# Mutations at the interface of a minibinder with a chitobiose-specific EIIA component

## The starting design

The starting design was a 75-residue minibinder that laid two helices against a helical surface of its target, the EIIA component of the N,N'-diacetylchitobiose-specific phosphotransferase system (PTS). All structures, and all gains, losses and neutral effects described here, were computed rather than measured.

Target sequence: MAGLAQELERIMEQETVVMDIICNAGEARSLCFEALALARKSEFDNAQASLKQAKECLNRAHLTQTQLIEADQGEGKVPMTLVMVHAQDHLMTTILAHELATEMVELHQKLAEK

Starting binder sequence: SERAARRLLAMVQRALPARRRGAKVMGEPEKQPPYTDFRDMMRILRRLIRLAQDPEVRRIYEQALADVEEVAREV

Predicted complex (target, then binder):
Amino acid sequence: MAGLAQELERIMEQETVVMDIICNAGEARSLCFEALALARKSEFDNAQASLKQAKECLNRAHLTQTQLIEADQGEGKVPMTLVMVHAQDHLMTTILAHELATEMVELHQKLAEK
Amino acid sequence: SERAARRLLAMVQRALPARRRGAKVMGEPEKQPPYTDFRDMMRILRRLIRLAQDPEVRRIYEQALADVEEVAREV
Repeated sequence: MAGLAQELERIMEQETVVMDIICNAGEARSLCFEALALARKSEFDNAQASLKQAKECLNRAHLTQTQLIEADQGEGKVPMTLVMVHAQDHLMTTILAHELATEMVELHQKLAEK
Repeated sequence: SERAARRLLAMVQRALPARRRGAKVMGEPEKQPPYTDFRDMMRILRRLIRLAQDPEVRRIYEQALADVEEVAREV
């Protein structure tokens, strides 16, 4: 009985890690698109602030991912579920979106400086 | 644990667009691109609710689910 309660708690903790990644990636993605909208209005300081906030979200998700990998120590104790794969996909695509949004904001700034 | 559930609720609420910036949503909901994965969030929360042993933990996850469901209907 005690072993089942411990296993349930481990499963719930893993779901929380997956949610951490999904939430931080989703917030970062929203902030990236907010930065682009701000850049279109020539509000470049606000656009850069949004990109910085997005980067902080991505850093948190990446730290959570790294901590999960290190806790597993290559032993395969952390099961790779479809939801975890989905969360990793969201993180990676959002990292790319952040890189592209950063370039696009800089382009808007250069155009406005002409 | 109840502390972990509270952290997750806060994280979910920070991740939900528009509602936290709701001063601009007085008569028209902010239209957001579908970049937030509400379906995965809801699936995880429903599983956490089913697995929760502590009623307070379950209530916290139910609040998070309600928040996500409300935003998902607006999008």

From binder helix 1, Leu8, Met11, Val12 and Ala15 covered target Thr16, Met19, Asp20 and Cys23. From helix 2, Met41, Ile44, Leu45, Leu48 and Leu51 lined a largely nonpolar strip that included target Met12, Val18 and Met19. Binder Arg47 formed a salt bridge with target Glu15, Asp37 hydrogen-bonded to target His90, and Tyr35 rested on target Arg29 and Phe33. Binder Arg14 lay close to the like charge of target Arg60.

Each step mutated the running best, initially this design, and was compared with it.

## The edges of the site

Step 1 introduced D40N in helix 2, where binder Asp40 had only grazed target Ile22 and His86. The mutation appeared inconsequential for predicted binding and was not kept. Asn40 hydrogen-bonded to His86, but an exposed hydrogen bond competes with water, which may explain why it added little.

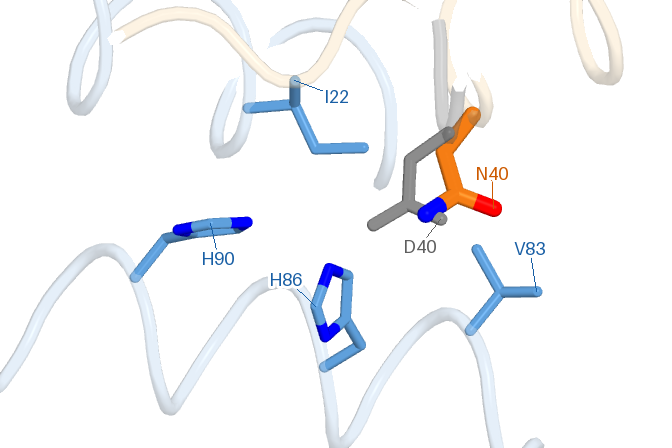
Binder mutation D40N beside target Ile22, Val83, His86 and His90, with the old side chain in gray, the new one in orange and target residues in blue. In every panel, a dashed line is a polar contact in that particular model; the description keeps to bonds found in a majority of the models.

Step 2 made V25Y in helix 1, replacing a valine that had no stable contact with the target. In the model, this rendered the binder stickier, and the variant became the running best. Tyr25 packed against target Glu34 and Ala37, suggesting that the long aromatic side chain reached surface that valine could not. Elsewhere, binder Ala15 met target Glu27 and Ala18 met target Leu31, while Asp37 lost its hydrogen bond to target His90.

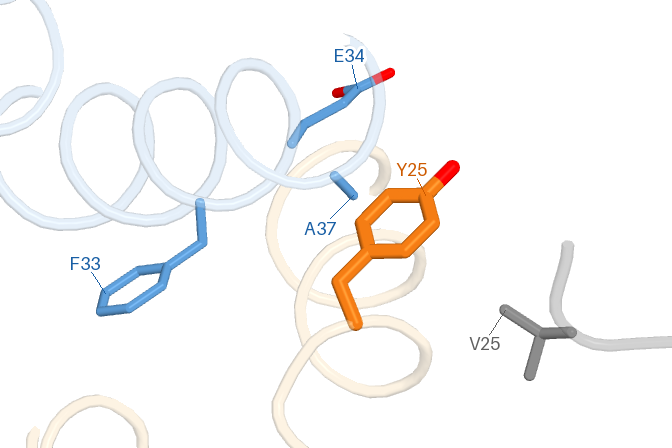
V25Y near target Phe33, Glu34 and Ala37, with the old binder superimposed on the new pose.

Step 3 tested Q53E in the loop after helix 2, where binder Gln53 lay against target Leu8. According to the structural model, binding decreased, and the glutamine was retained. Glu53 still touched Leu8, so the cost may have come from placing a charge beside a nonpolar side chain.

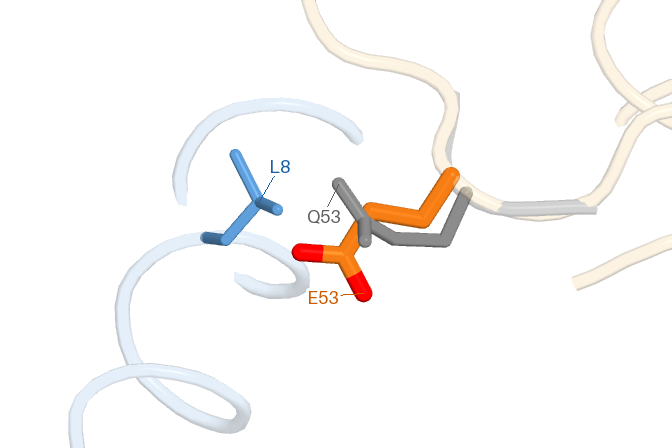
Q53E next to target Leu8.

## Helix 1 and the beginning of helix 2

Step 4 combined R7E, R19E and Y25S. Binder Arg7 had no lasting target contact, Arg19 hydrogen-bonded to the backbone of target Ile22 and Cys23 and packed on Cys23 and Gly26, and Tyr25 covered target Glu34 and Ala37. Predicted affinity fell, and the set was discarded. Glu19 only brushed target Gly26 and Ser30, while neither Glu7 nor Ser25 engaged the target. Glutamate cannot donate hydrogen bonds to backbone carbonyls, and serine lacks the reach of tyrosine, but the loss could not be assigned to any one mutation.

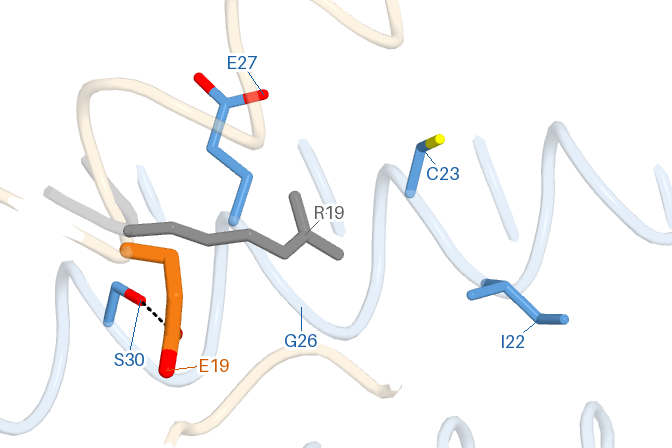
R19E among target Ile22, Cys23, Gly26, Glu27 and Ser30.

Step 5 brought together R19H, P33G and D40N. Binder Arg19 had the contacts just described, Pro33 had no steady ones, and Asp40 in this background hydrogen-bonded to target His86. With these mutations, the binder was predicted to hold the target more firmly, and all three were carried forward.

His19 hydrogen-bonded to the backbone of target Cys23 and Glu27 and packed against both, as well as Gly26. Gly33 made no contact, Asn40 only skimmed target Ile22 and His86, and binder Tyr25 slipped off target Ala37. A compact ring may have suited the shallow surface at target Gly26, and glycine may have relaxed the binder's backbone, but the contributions were not separated.

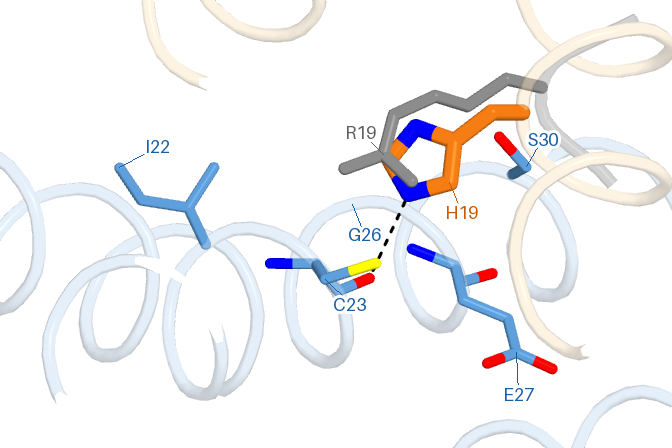
R19H with target Ile22, Cys23, Gly26, Glu27 and Ser30.

Step 6 reversed a charge in helix 2 with E30R; binder Glu30 had made no persistent target contact. The mutation appeared detrimental to predicted binding and was dropped. Arg30 made no steady contact either. Repulsion from nearby target Arg29 was possible, but the contacts did not explain the result.

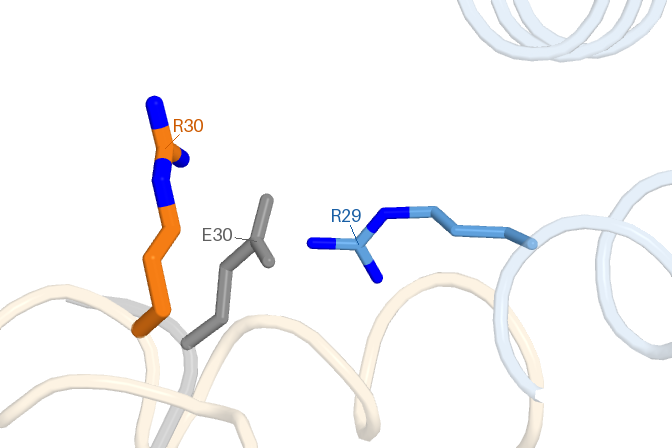
E30R in the vicinity of target Arg29.

## Small side chains and the surface around target Gly26

Step 7 combined G22L, D37T and A52M. All three original residues touched the target only lightly: binder Gly22 at Ser30, Asp37 at Ile22, Gly26 and His90, and Ala52 at Met12. The set rendered the modelled binder far less sticky and was rejected. The variant could not be placed on the target with confidence, so no new contacts could be read. Enlarging two small residues might have caused crowding, but this step alone could not identify the cause.

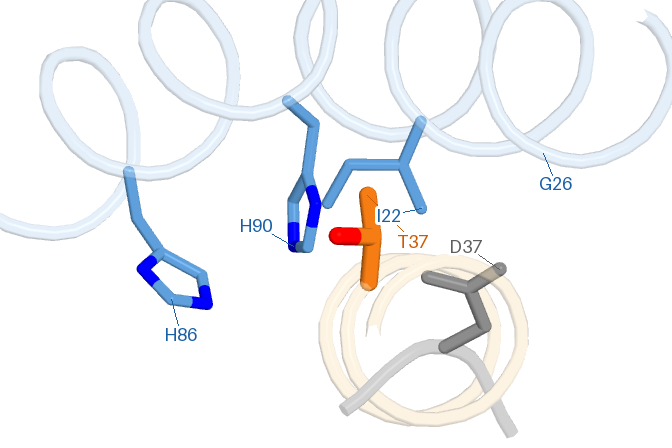
D37T near target Ile22, Gly26, His86 and His90, with the variant superimposed on the earlier design's pose.

Step 8 placed A15P in helix 1, where binder Ala15 packed against target Glu27. According to the structural model, binding decreased sharply, and alanine stayed. No reliable binding pose emerged. Proline lacks the amide hydrogen needed within a helix, so it probably distorted a segment that presented several interface residues.

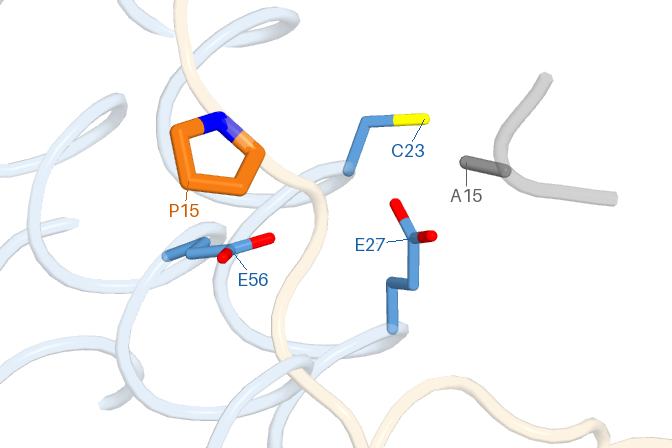
A15P with target Cys23, Glu27 and Glu56, the variant being overlaid on the earlier design's pose.

Step 9 examined G22L alone, at the binder glycine that just reached target Ser30. Predicted affinity fell, and the mutation was not adopted. Leu22 packed against target Gly26, Arg29, Ser30 and Phe33, but binder Ala15 and His19 both lost their hold on target Glu27. The added bulk seemed to displace helix 1, so that new packing came at the expense of existing contacts.

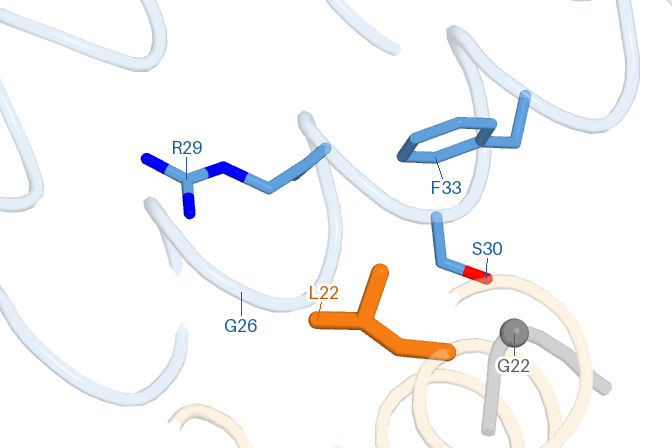
G22L against target Gly26, Arg29, Ser30 and Phe33.

Step 10 examined A52M alone, at the loop alanine in slight contact with target Met12. With this mutation, the binder was expected to hold the target far less firmly, and it was set aside. The pose was again uncertain. Methionine may have crowded the interface or disturbed the binder's own loop. This mutation could by itself have accounted for the large loss in step 7, leaving the effect of D37T unknown.

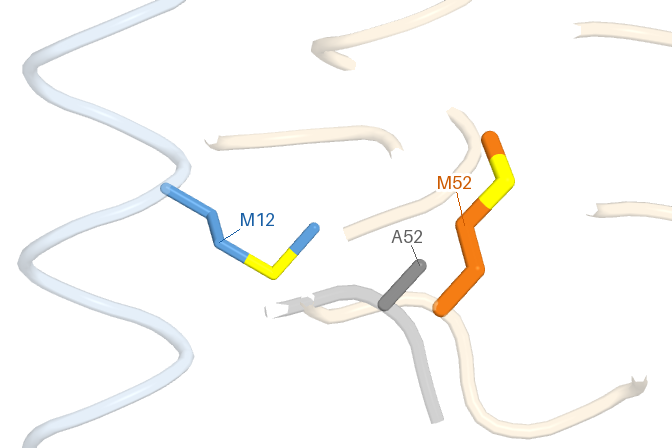
A52M beside target Met12, with the variant overlaid on the earlier design's pose.

Step 11 made H19L, replacing the binder histidine that packed on target Cys23, Gly26 and Glu27 and hydrogen-bonded to the target backbone. The change appeared to make little difference to predicted binding, and His19 was retained. Leu19 packed only on Gly26, while binder Ala18, Tyr25 and Met26 regained contact with target Leu31, Ala37 and Phe33, respectively. The histidine's hydrogen bonds thus seemed dispensable, perhaps because nonpolar packing compensated.

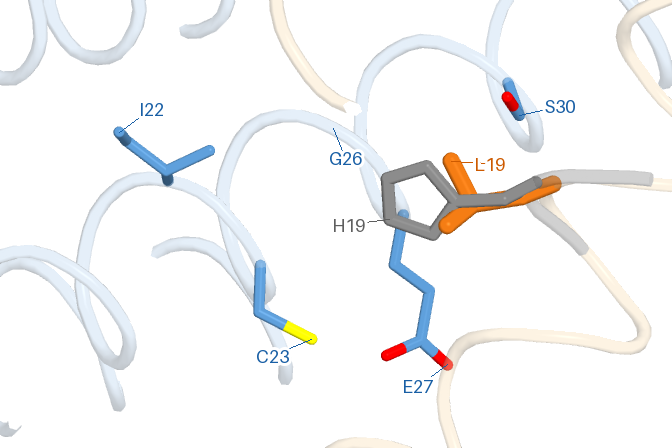
H19L among target Ile22, Cys23, Gly26, Glu27 and Ser30.

## Position 14, the loops and the helical faces

Step 12 introduced R14E, reversing the charge of the binder arginine close to target Arg60. In the model, the binder became less sticky, and Arg14 was kept. Glu14 formed no salt bridge with Arg60 and merely grazed target Glu27. The mutation may therefore have exchanged a tolerable like-charge pairing for a less favorable one.

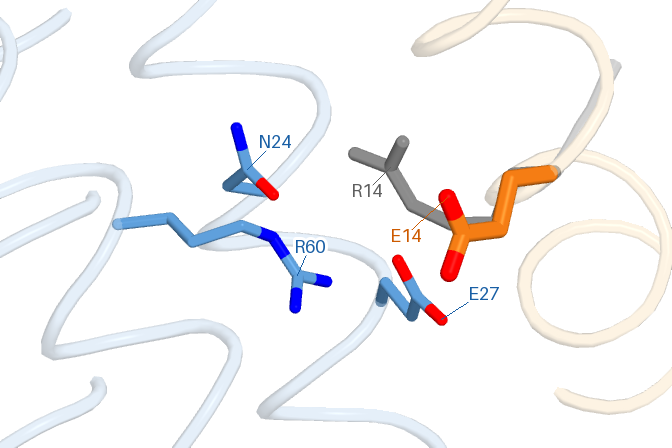
R14E near target Asn24, Glu27 and Arg60.

Step 13 made G27K in the loop between helices 1 and 2, where binder Gly27 had no stable target contact. According to the structural model, binding increased, and this variant became the running best. Lys27 did not engage the target either, but the interface shifted. Binder His19 now hydrogen-bonded to target Ser30 and no longer to the Cys23 backbone, Ala18 moved from target Glu27 and Ser30 to Leu31, and Tyr25 recovered target Ala37. The benefit was presumably indirect, perhaps from a less flexible loop or an altered overall charge.

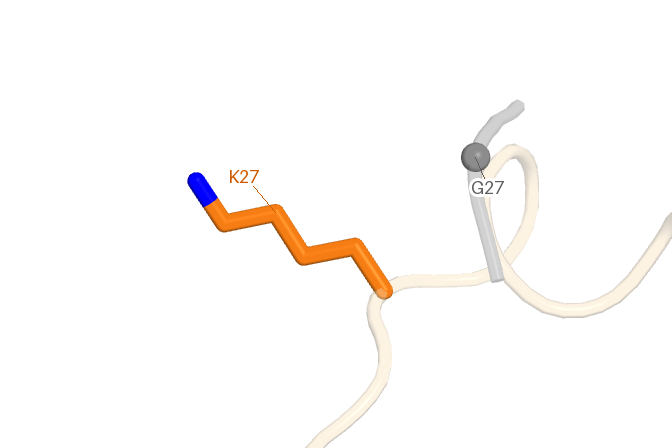
G27K, with the old binder superimposed on the new pose and no target residue near enough to be drawn.

Step 14 shortened a loop side chain with Q53N, where binder Gln53 rested on target Leu8. Predicted affinity held about steady, and the running best was unchanged. Asn53 made no lasting contact, and binder Leu51 also left target Leu8. This packing evidently contributed little, consistent with charge having been the problem in step 3.

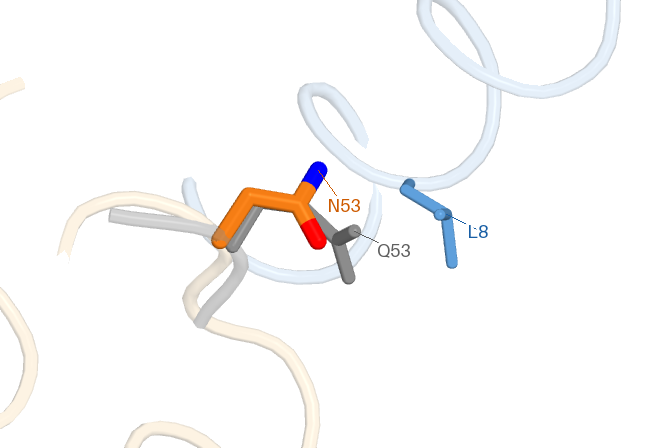
Q53N next to target Leu8.

Step 15 repeated R14E in the Lys27 background, in which binder Arg14 packed directly against target Arg60. The binder was predicted to hold the target much less firmly, and the mutation was again rejected. Glu14 only brushed target Glu27. Binder His19 lost its hydrogen bond to target Ser30, and binder Glu30 lost a backbone hydrogen bond to target Arg29 and its packing on Phe33. Arginines can stack despite their charges, and removing such a contact may have made the penalty larger than before.

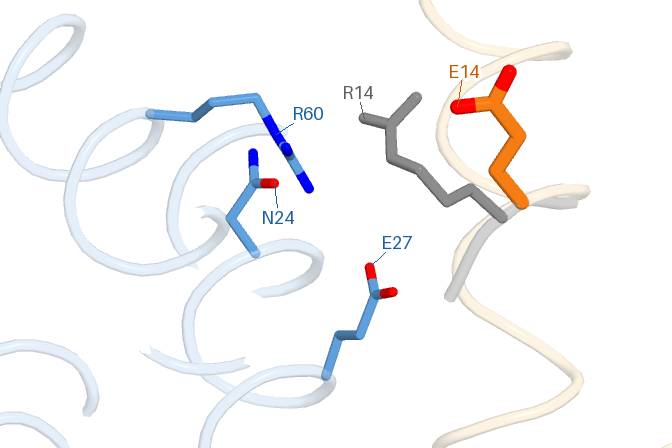
R14E in the Lys27 background, with target Asn24, Glu27 and Arg60.

Step 16 combined L8V, Y25Q and I44F. Binder Leu8 had packed on target Thr16 and Met19, Tyr25 on Glu34 and Ala37, and Ile44 on Glu15, Val18 and Met19. The combination appeared highly detrimental to predicted binding and was discarded. No trustworthy pose was obtained. Valine may have left a gap, glutamine lacked the aromatic surface, and phenylalanine may have overfilled its site, but none was tested alone.

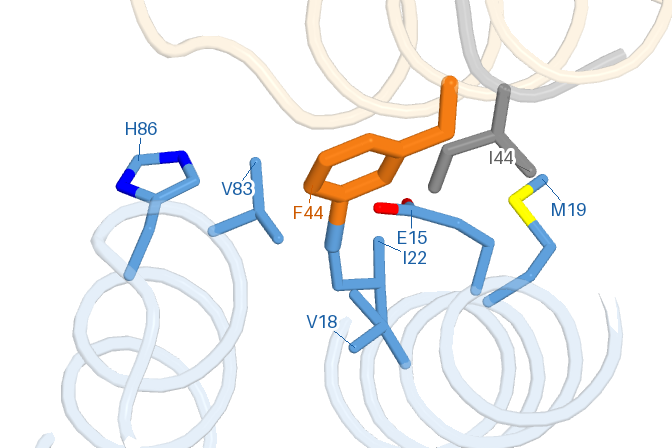
I44F among target Glu15, Val18, Met19, Ile22, Val83 and His86.

## The resulting interface

The best design overall came from step 13 and carried R19H, V25Y, G27K, P33G and D40N. It was predicted to bind far better than the starting design, with a confidently modelled interface.

Final binder sequence: SERAARRLLAMVQRALPAHRRGAKYMKEPEKQGPYTDFRNMMRILRRLIRLAQDPEVRRIYEQALADVEEVAREV

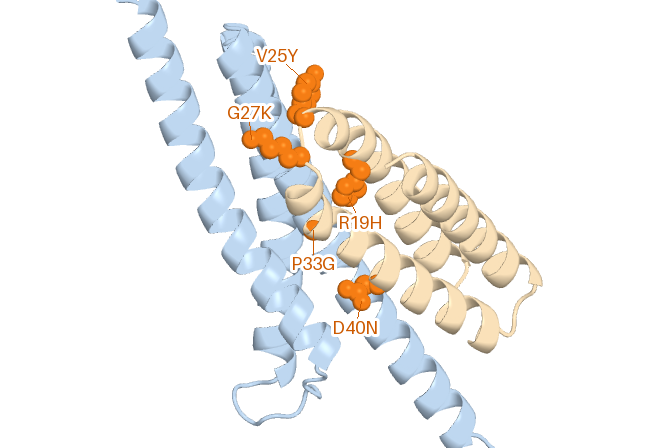
The final complex, with the target in pale blue, the binder in pale orange and side chains that differ from the start as orange spheres.

The predictions favored a nonpolar core running from target Met12 to Met19, covered by binder Leu8, Met11, Met41, Ile44, Leu45, Leu48 and Leu51, although these positions were little explored. Around it, binder Arg47 and Arg21 formed salt bridges with target Glu15 and Glu34, and Asp37 and Asn40 hydrogen-bonded to target His90 and His86.

Among the positions varied, the models preferred tyrosine at binder position 25, reaching target Glu34 and Ala37, and lysine over glycine at loop position 27. Position 19 accepted histidine or leucine against target Gly26, and position 53 accepted either neutral amide. Position 14 was better served by arginine, despite its proximity to target Arg60.

The changes to avoid, on these predictions, were bulky replacements for binder Gly22 and Ala52, proline at position 15, glutamate at positions 14 and 53, and arginine at position 30.